Student: Which surface does this 80-residue minibinder cover on its target, the plasmid maintenance system killer protein from Candidatus Fraserbacteria?

Target: MVTCLVAIRGFKDKGLRELFNHGRTGKIARSHYAKSLMILDFLNAMGDISDCYGRFEFHKLKGKRKGEYAMSISGNYRICFKWDGKDVYDLQYKDYH

Starting binder: MVKIYIEKIKKEAQNFDPDFKVEVTEVKASGDIYYYRVDIKDKNGNVLYRLYLFENFDGQKEEQFQTFLIFIRKLKKAAQ

Folding the sequences together gives this model.
């Protein structure tokens, strides 16, 4: 049986999709590859959103981004995503100035 | 130290299911190995899990191993 675990359903960010699928992209700094792939691999492996607690500075976003979550890559860079009760989706690589 | 983590991953995967295959691919940049892609496959060749190991990033391999253990625990729960 192919896994029934949480899976990344889709990316809003082409750079993250390329990085996740191929291990490289021209759109994300190479210094962020290791951390970004750790986060992506975790999101693809986790069984439920509660597995995110205490990992990668996981937190809910507020205001206009209510319903979204974030995990920290480095400095002001984050991976943002949504959760529909089963899968993570709309993954984005964001720089918060 | 990537070799050590590859062996740990192989052991855990095959302890869960002896038919799992662990495939390691070297990913190069400018002719040198940049990192390793590790695929966990079932007996039919389907990739069940993929992770990346970087030789020169402190703590990265351990974090990837811990994430892999989360995947294994979820498989164990699903099998019950």
């Amino acid at each position: 049986m192919v896994t029934c675990l949480v899976a990344i359903r889709g990316f809003k960010d082409k750079g993250l999709r390329e990085l996740f699928n191929h291990g490289r992209t021209g759109k994300i700094a190479r210094s962020h590859y290791a951390k970004s792939l750790m986060i992506l691999d975790f999101l693809n492996a986790m069984g439920d959103i509660s597995d995110c607690y205490g990992r990668f500075e996981f937190h809910k976003l507020k205001g206009k981004r209510k319903g979204e979550y974030a995990m920290s890559i480095s400095g002001n860079y984050r991976i943002c995503f949504k959760w529909d009760g089963k899968d993570v989706y709309d993954l984005q690589y964001k720089d918060y100035h | 130290m990537v070799k050590i983590y590859i062996e740990k991953i192989k052991k855990e995967a095959q302890n869960f299911d002896p038919d799992f295959k662990v495939e390691v691919t070297e990913v190069k940049a400018s002719g040198d190995i940049y990192y390793y892609r590790v695929d966990i496959k079932d007996k039919n060749g389907n990739v069940l899990y993929r992770l990346y190991l970087f030789e020169n990033f402190d703590g990265q391999k351990e974090e990837q191993f811990q994430t892999f253990l989360i995947f294994i625990r979820k498989l164990k729960k699903a099998a019950q």

Tutor: A mostly helical one. The binder's strands lie against target Phe20, Gly23, Tyr33 and Leu37, while its second helix runs across target Met38, Asp41 and Phe42 toward Leu5. No binder here was made or tested; all structures and binding effects are predictions.

Student: What does Arg50→Lys do in the binder's third strand?

Tutor: Predicted binding is greatly improved. Arginine only grazes target Asn21 and Asp41, whereas lysine forms a salt bridge with Asp41, rests against target Phe20 and hydrogen-bonds to its backbone. The smaller charged tip probably fits this spot better. Binder Arg37 also gains a hydrogen bond to the Asn21 backbone. This becomes the working design.

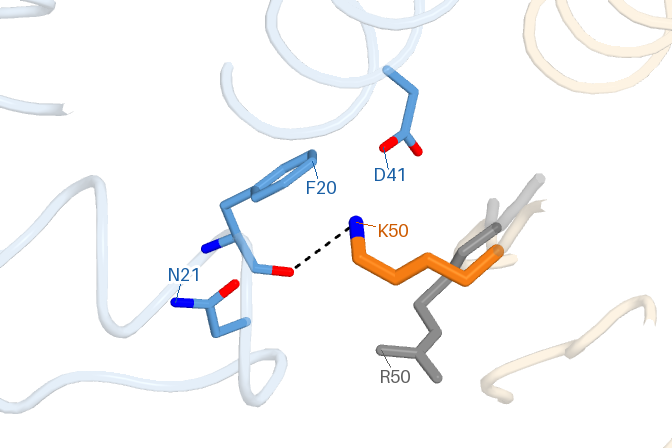
Arg50→Lys near target Phe20, Asn21 and Asp41, with the old side chain gray, the new one orange and target residues blue. Here and below, any dashes link polar atoms that lie close in one sampled model; the discussion ignores those that don't recur across predictions.

Student: And Glu63→Arg, in the second helix?

Tutor: Predicted affinity falls sharply, so we keep glutamate. It touches target Met38 and Phe56 and forms a salt bridge with target Arg55. The variant has no reliable placement on the target, plausibly because attraction to Arg55 turns into repulsion.

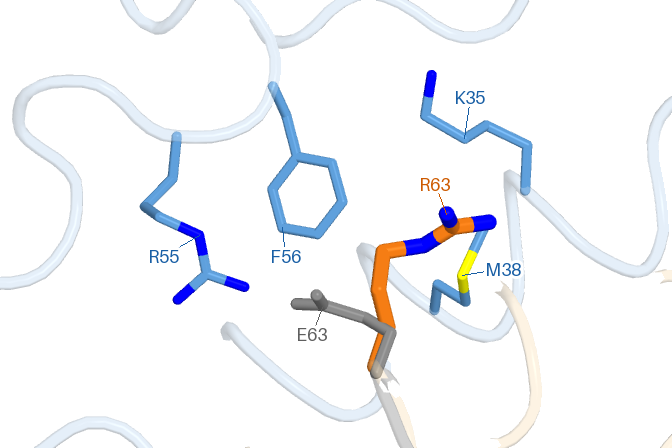
Glu63→Arg laid onto the earlier design's pose, with target Met38, Arg55 and Phe56.

Student: What about Lys74→Ile, farther along that helix?

Tutor: Predicted binding is essentially unchanged, and lysine stays. Its hydrogen bonds to the backbone of target Ala45 and Met46 disappear, while isoleucine keeps contact with target Leu5 and adds Cys4. Nonpolar contact may offset the lost bonds.

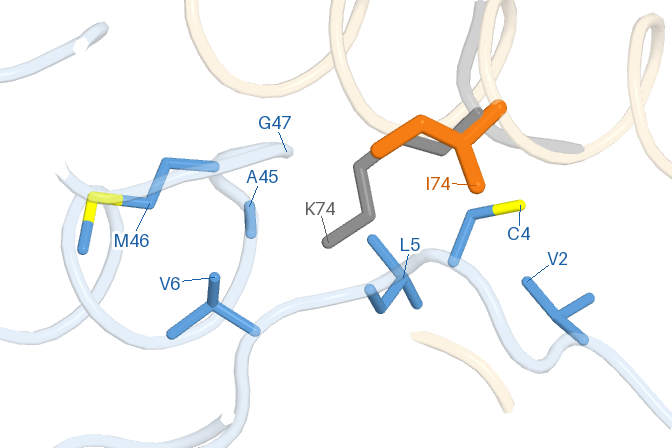
Lys74→Ile with target Cys4, Leu5, Ala45 and Met46.

Student: How does Ile70→Arg fare, one turn back?

Tutor: It is predicted to boost binding strongly, and joins the working design. Isoleucine touches only target Phe42. Arginine extends to target Ala45 and Met46 and forms a salt bridge with target Asp51. The broader coverage and charge pairing apparently outweigh having target Arg55 nearby.

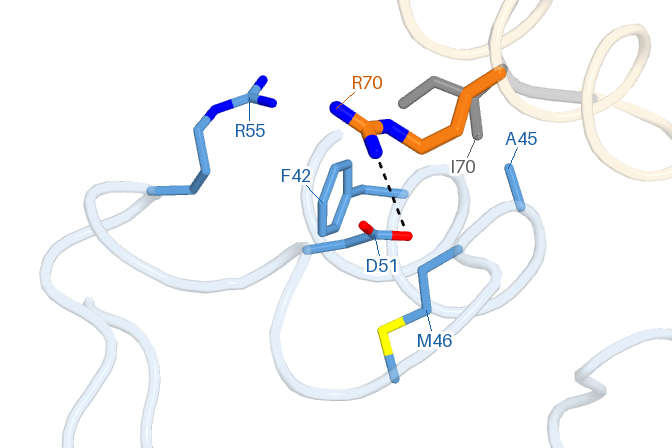
Ile70→Arg among target Phe42, Ala45, Met46, Asp51 and Arg55.

Student: Suppose we combine Lys50→Glu, Glu63→Ala and Phe71→Tyr.

Tutor: Predicted binding is severely reduced, and we discard all three. No trustworthy complex emerges. Glu50 would face target Asp41 with the same charge, and Ala63 cannot pair with target Arg55, while Phe71 had only brushed target Ala45. The charge reversal is a likely culprit, but it isn't isolated.

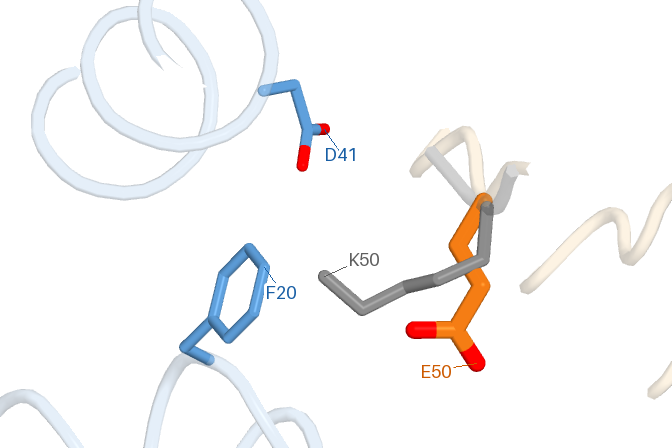
Lys50→Glu laid onto the earlier design's pose, with target Phe20 and Asp41.

Student: What happens with Tyr52→Met, in the third strand?

Tutor: Predicted affinity drops steeply, so tyrosine stays. It lies against target Gly23 and Leu37 and hydrogen-bonds to the backbone of target Phe20 and Gly23. Methionine lacks the ring and hydroxyl, which may matter in this design, though its placement is too uncertain to show new contacts.

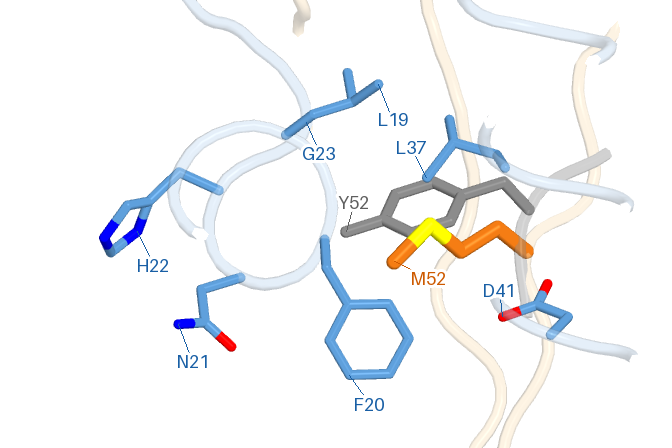
Tyr52→Met with target Phe20, Gly23, Leu37 and Asp41.

Student: And Glu63→Trp?

Tutor: Predicted binding holds about level, and the mutation isn't kept. The salt bridge to target Arg55 goes, but tryptophan spreads over target Met38, Phe42, Arg55 and Phe56 and hydrogen-bonds to the Met38 backbone. An aromatic surface seems able to stand in for the charge pair.

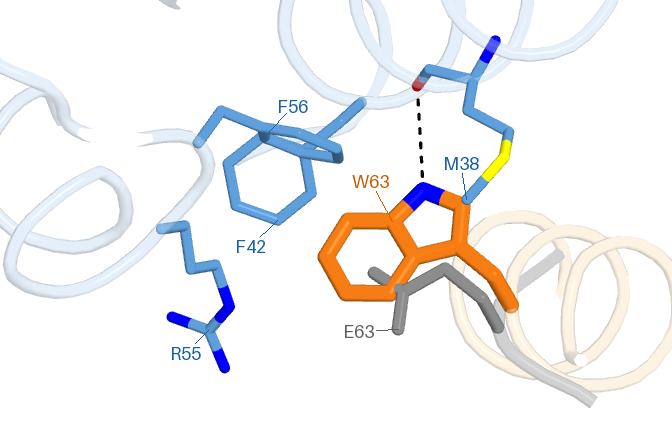
Glu63→Trp against target Met38, Phe42, Arg55 and Phe56.

Student: What about Val27→Ile, Glu63→Phe and Arg70→Leu together?

Tutor: Predicted affinity rises, and all three enter the working design. Phe63 covers target Met38, Phe42 and Phe56, while Leu70 retains target Phe42, Ala45 and Met46. Both salt bridges are lost, but so is the positive charge beside target Arg55. In the first strand, Ile27 merely skims target Gly23, which valine touched. Nonpolar coverage around Phe42 may explain the gain, though no single mutation can be credited.

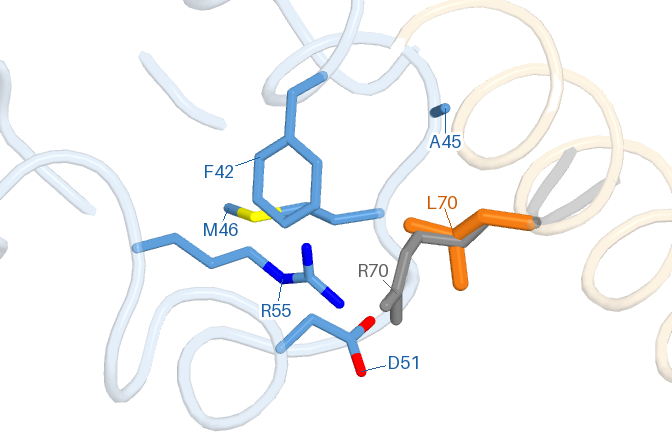
Arg70→Leu with target Phe42, Ala45, Met46, Asp51 and Arg55.

Student: How about Leu70→Thr?

Tutor: That is predicted to diminish binding, so leucine remains. Threonine loses target Phe42 and Met46 and scarcely reaches Ala45. It is probably too short to cover this patch.

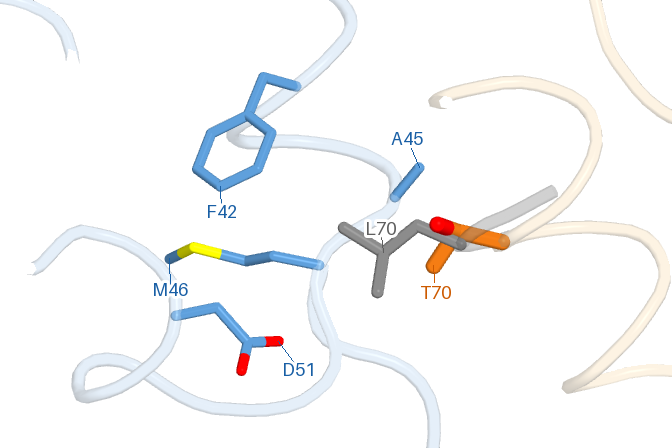
Leu70→Thr beside target Phe42, Ala45 and Met46.

Student: And Leu48→Ile with Tyr52→Ile and Phe71→Tyr?

Tutor: Predicted binding is much reduced, and none is kept. Ile52 still touches target Gly23 and Leu37 but loses tyrosine's hydrogen bonds, including the main-chain one to target Asp41. Position 48 has no lasting target contact either way, and either ring at 71 meets target Ala45. That makes position 52 a suspect, without proving it responsible.

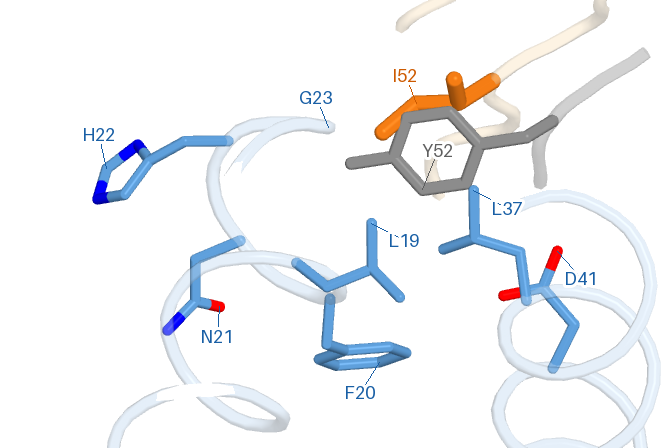
Tyr52→Ile with target Phe20, Gly23, Leu37 and Asp41.

Student: What do Ile33→Trp, Tyr49→Leu and Tyr52→Met do in the strands?

Tutor: Predicted affinity hardly moves, and the working design stands. Trp33 loses target Arg30. Leu49 retains target Ala45 but gives up Asn44 and a hydrogen bond to the Asp41 backbone. Met52 keeps target Leu37 and its main-chain bond to Asp41, losing the Phe20 and Gly23 bonds. The contacts don't explain why methionine is tolerated here, but Tyr52's importance evidently depends on the surrounding sequence.

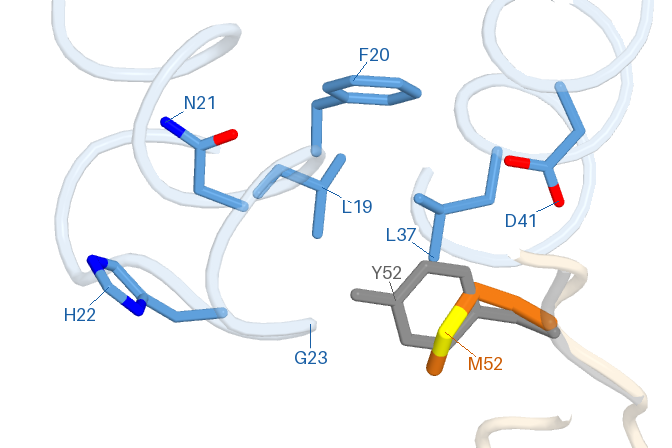
Tyr52→Met with target Phe20, Gly23, Leu37 and Asp41.

Student: What about Leu70→Trp?

Tutor: Predicted affinity falls a long way, so we keep leucine. Tryptophan touches target Phe42, Met46 and Asp51 but leaves Ala45, and binder Ser30 and Tyr49 lose hydrogen bonds to the target. The rigid, bulky ring may shift the binder in a way that flexible arginine does not.

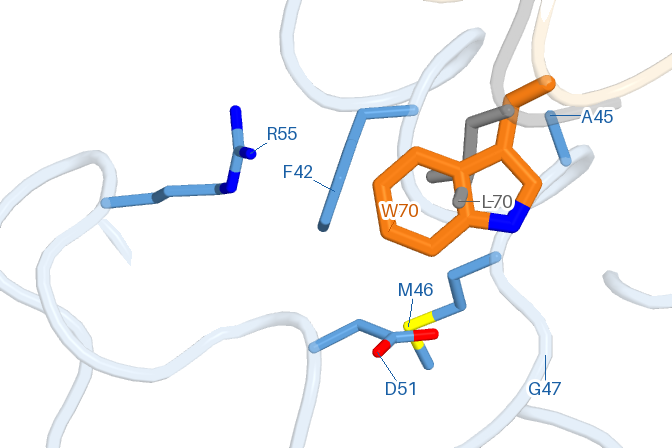
Leu70→Trp among target Phe42, Ala45, Met46 and Asp51.

Student: Suppose we make Ser30→Trp and Phe54→Ser in the loops, plus Gln60→Phe in the second helix.

Tutor: Predicted binding stays about the same, and these aren't adopted. Ser54 gives up target Tyr33, Ala34 and Leu37. However, Trp30 reaches Tyr33, while losing the main-chain bond to target Arg30, and Phe60 extends from target Met38 to Ala34 and Leu37. The new rings may cover what Phe54 vacates.

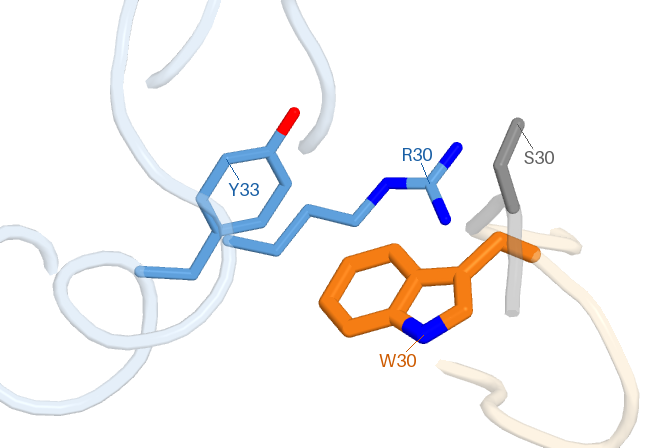
Ser30→Trp beside target Arg30 and Tyr33.

Student: And Phe54→Leu, Phe71→Leu and Leu75→Ile?

Tutor: Together they are predicted to diminish binding greatly, and are dropped. Leu54 keeps target Ala34 but trades Tyr33 and Leu37 for Met38. Leu71 still meets target Ala45, and Ile75 loses a faint contact with target Leu5. Removing Phe54's ring without supplying another may be costly, but the effects can't be separated.

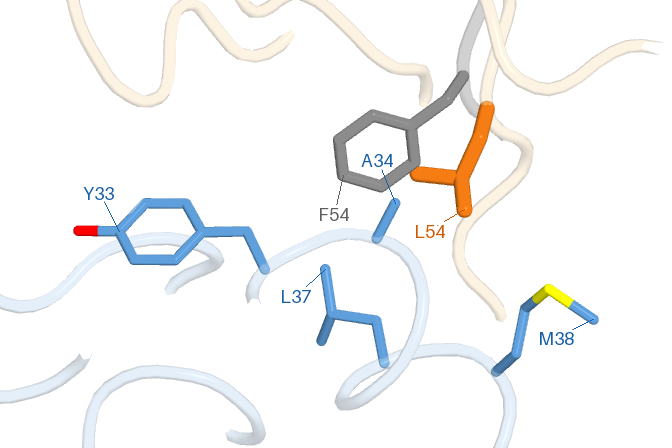
Phe54→Leu with target Tyr33, Ala34, Leu37 and Met38.

Student: What does Ser30→Lys do?

Tutor: It leaves predicted binding effectively unchanged, so serine stays. Both residues rest against target Arg30 and hydrogen-bond to it through their own main chain, which probably makes the side chain less important.

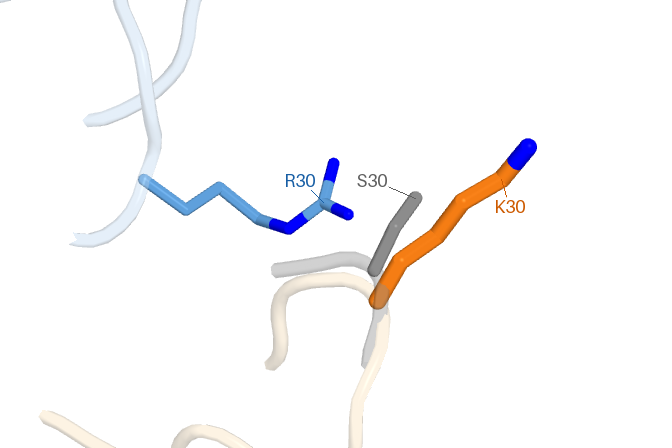
Ser30→Lys next to target Arg30.

Student: And Tyr35→His, in the second strand?

Tutor: Predicted affinity is much the same, and tyrosine is retained. Histidine lies less closely against target Gly23 but preserves the hydrogen bond to its backbone and the contact with target Tyr33. Either polar ring seems adequate.

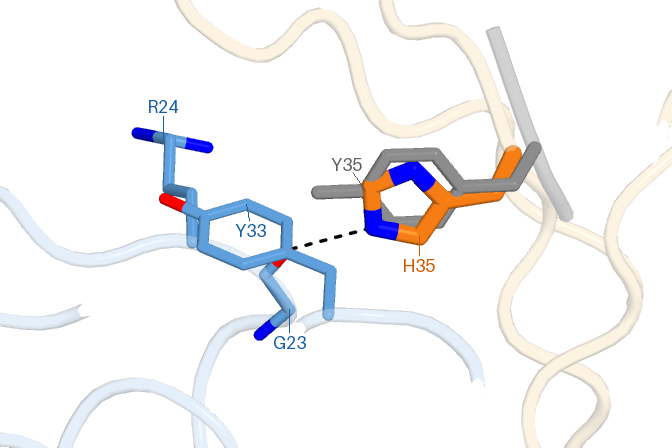
Tyr35→His with target Gly23, Arg24 and Tyr33.

Student: What about Tyr49→Phe, Leu51→Asp and Lys74→Ala?

Tutor: Predicted binding is heavily reduced, and we keep none. The variant finds no dependable position. Phe49 lacks the hydroxyl that can bond to the target Asp41 backbone, binder Asp51 puts a negative charge where leucine touched Asp41, and Ala74 removes the long side chain spanning target Leu5 and Ala45 to Gly47. Repulsion is plausible, but any of these could contribute.

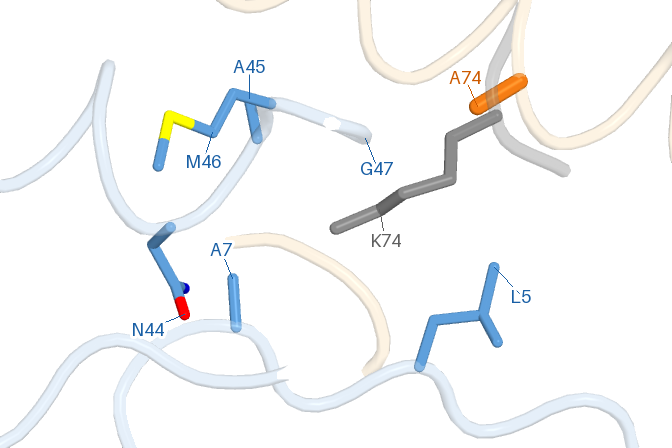
Lys74→Ala laid onto the earlier design's pose, with target Leu5, Asn44, Ala45, Met46 and Gly47.

Student: And Gln64→Asn, in the second helix?

Tutor: Predicted affinity falls, so glutamine stays. Asparagine keeps the hydrogen bond to target Asp41 but loses contact with target Met38. Glutamine's extra carbon probably lets it do both.

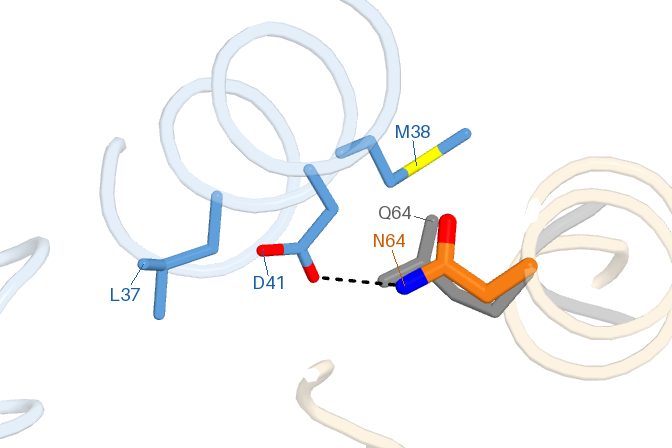
Gln64→Asn with target Leu37, Met38 and Asp41.

Student: Which design comes out best overall?

Tutor: The one carrying Val27→Ile, Arg50→Lys, Glu63→Phe and Ile70→Leu relative to the start. Its interface is confidently modelled, and its predicted binding is greatly improved.

Final binder: MVKIYIEKIKKEAQNFDPDFKVEVTEIKASGDIYYYRVDIKDKNGNVLYKLYLFENFDGQKEFQFQTFLLFIRKLKKAAQ

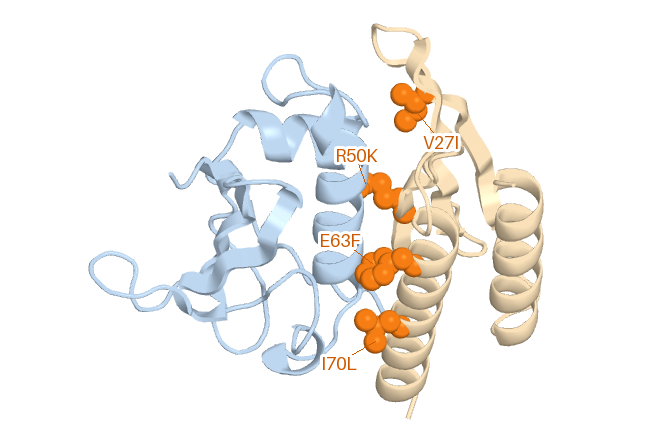
The final complex, with the target pale blue, the binder pale orange and side chains that differ from the start as orange spheres.

Student: So what does this target want from a binder?

Tutor: Along the strands, the predictions favor hydrogen bonds to exposed target backbone: Lys50 to Phe20, a polar ring at 35 to Gly23, and Tyr52, the safest choice tried there, to both. They also favor an aromatic ring over target Ala34 and Leu37, supplied here by Phe54.

Along the helix, they favor an aromatic residue or glutamate at 63, glutamine at 64 to span target Met38 and Asp41, and leucine or arginine at 70 to cover target Phe42, Ala45 and Met46. Positions 30 and 74 allow some variation.

They disfavor arginine at 63 beside target Arg55, a short or very bulky residue at 70, and, less certainly, acidic residues at 50 or 51 facing target Asp41.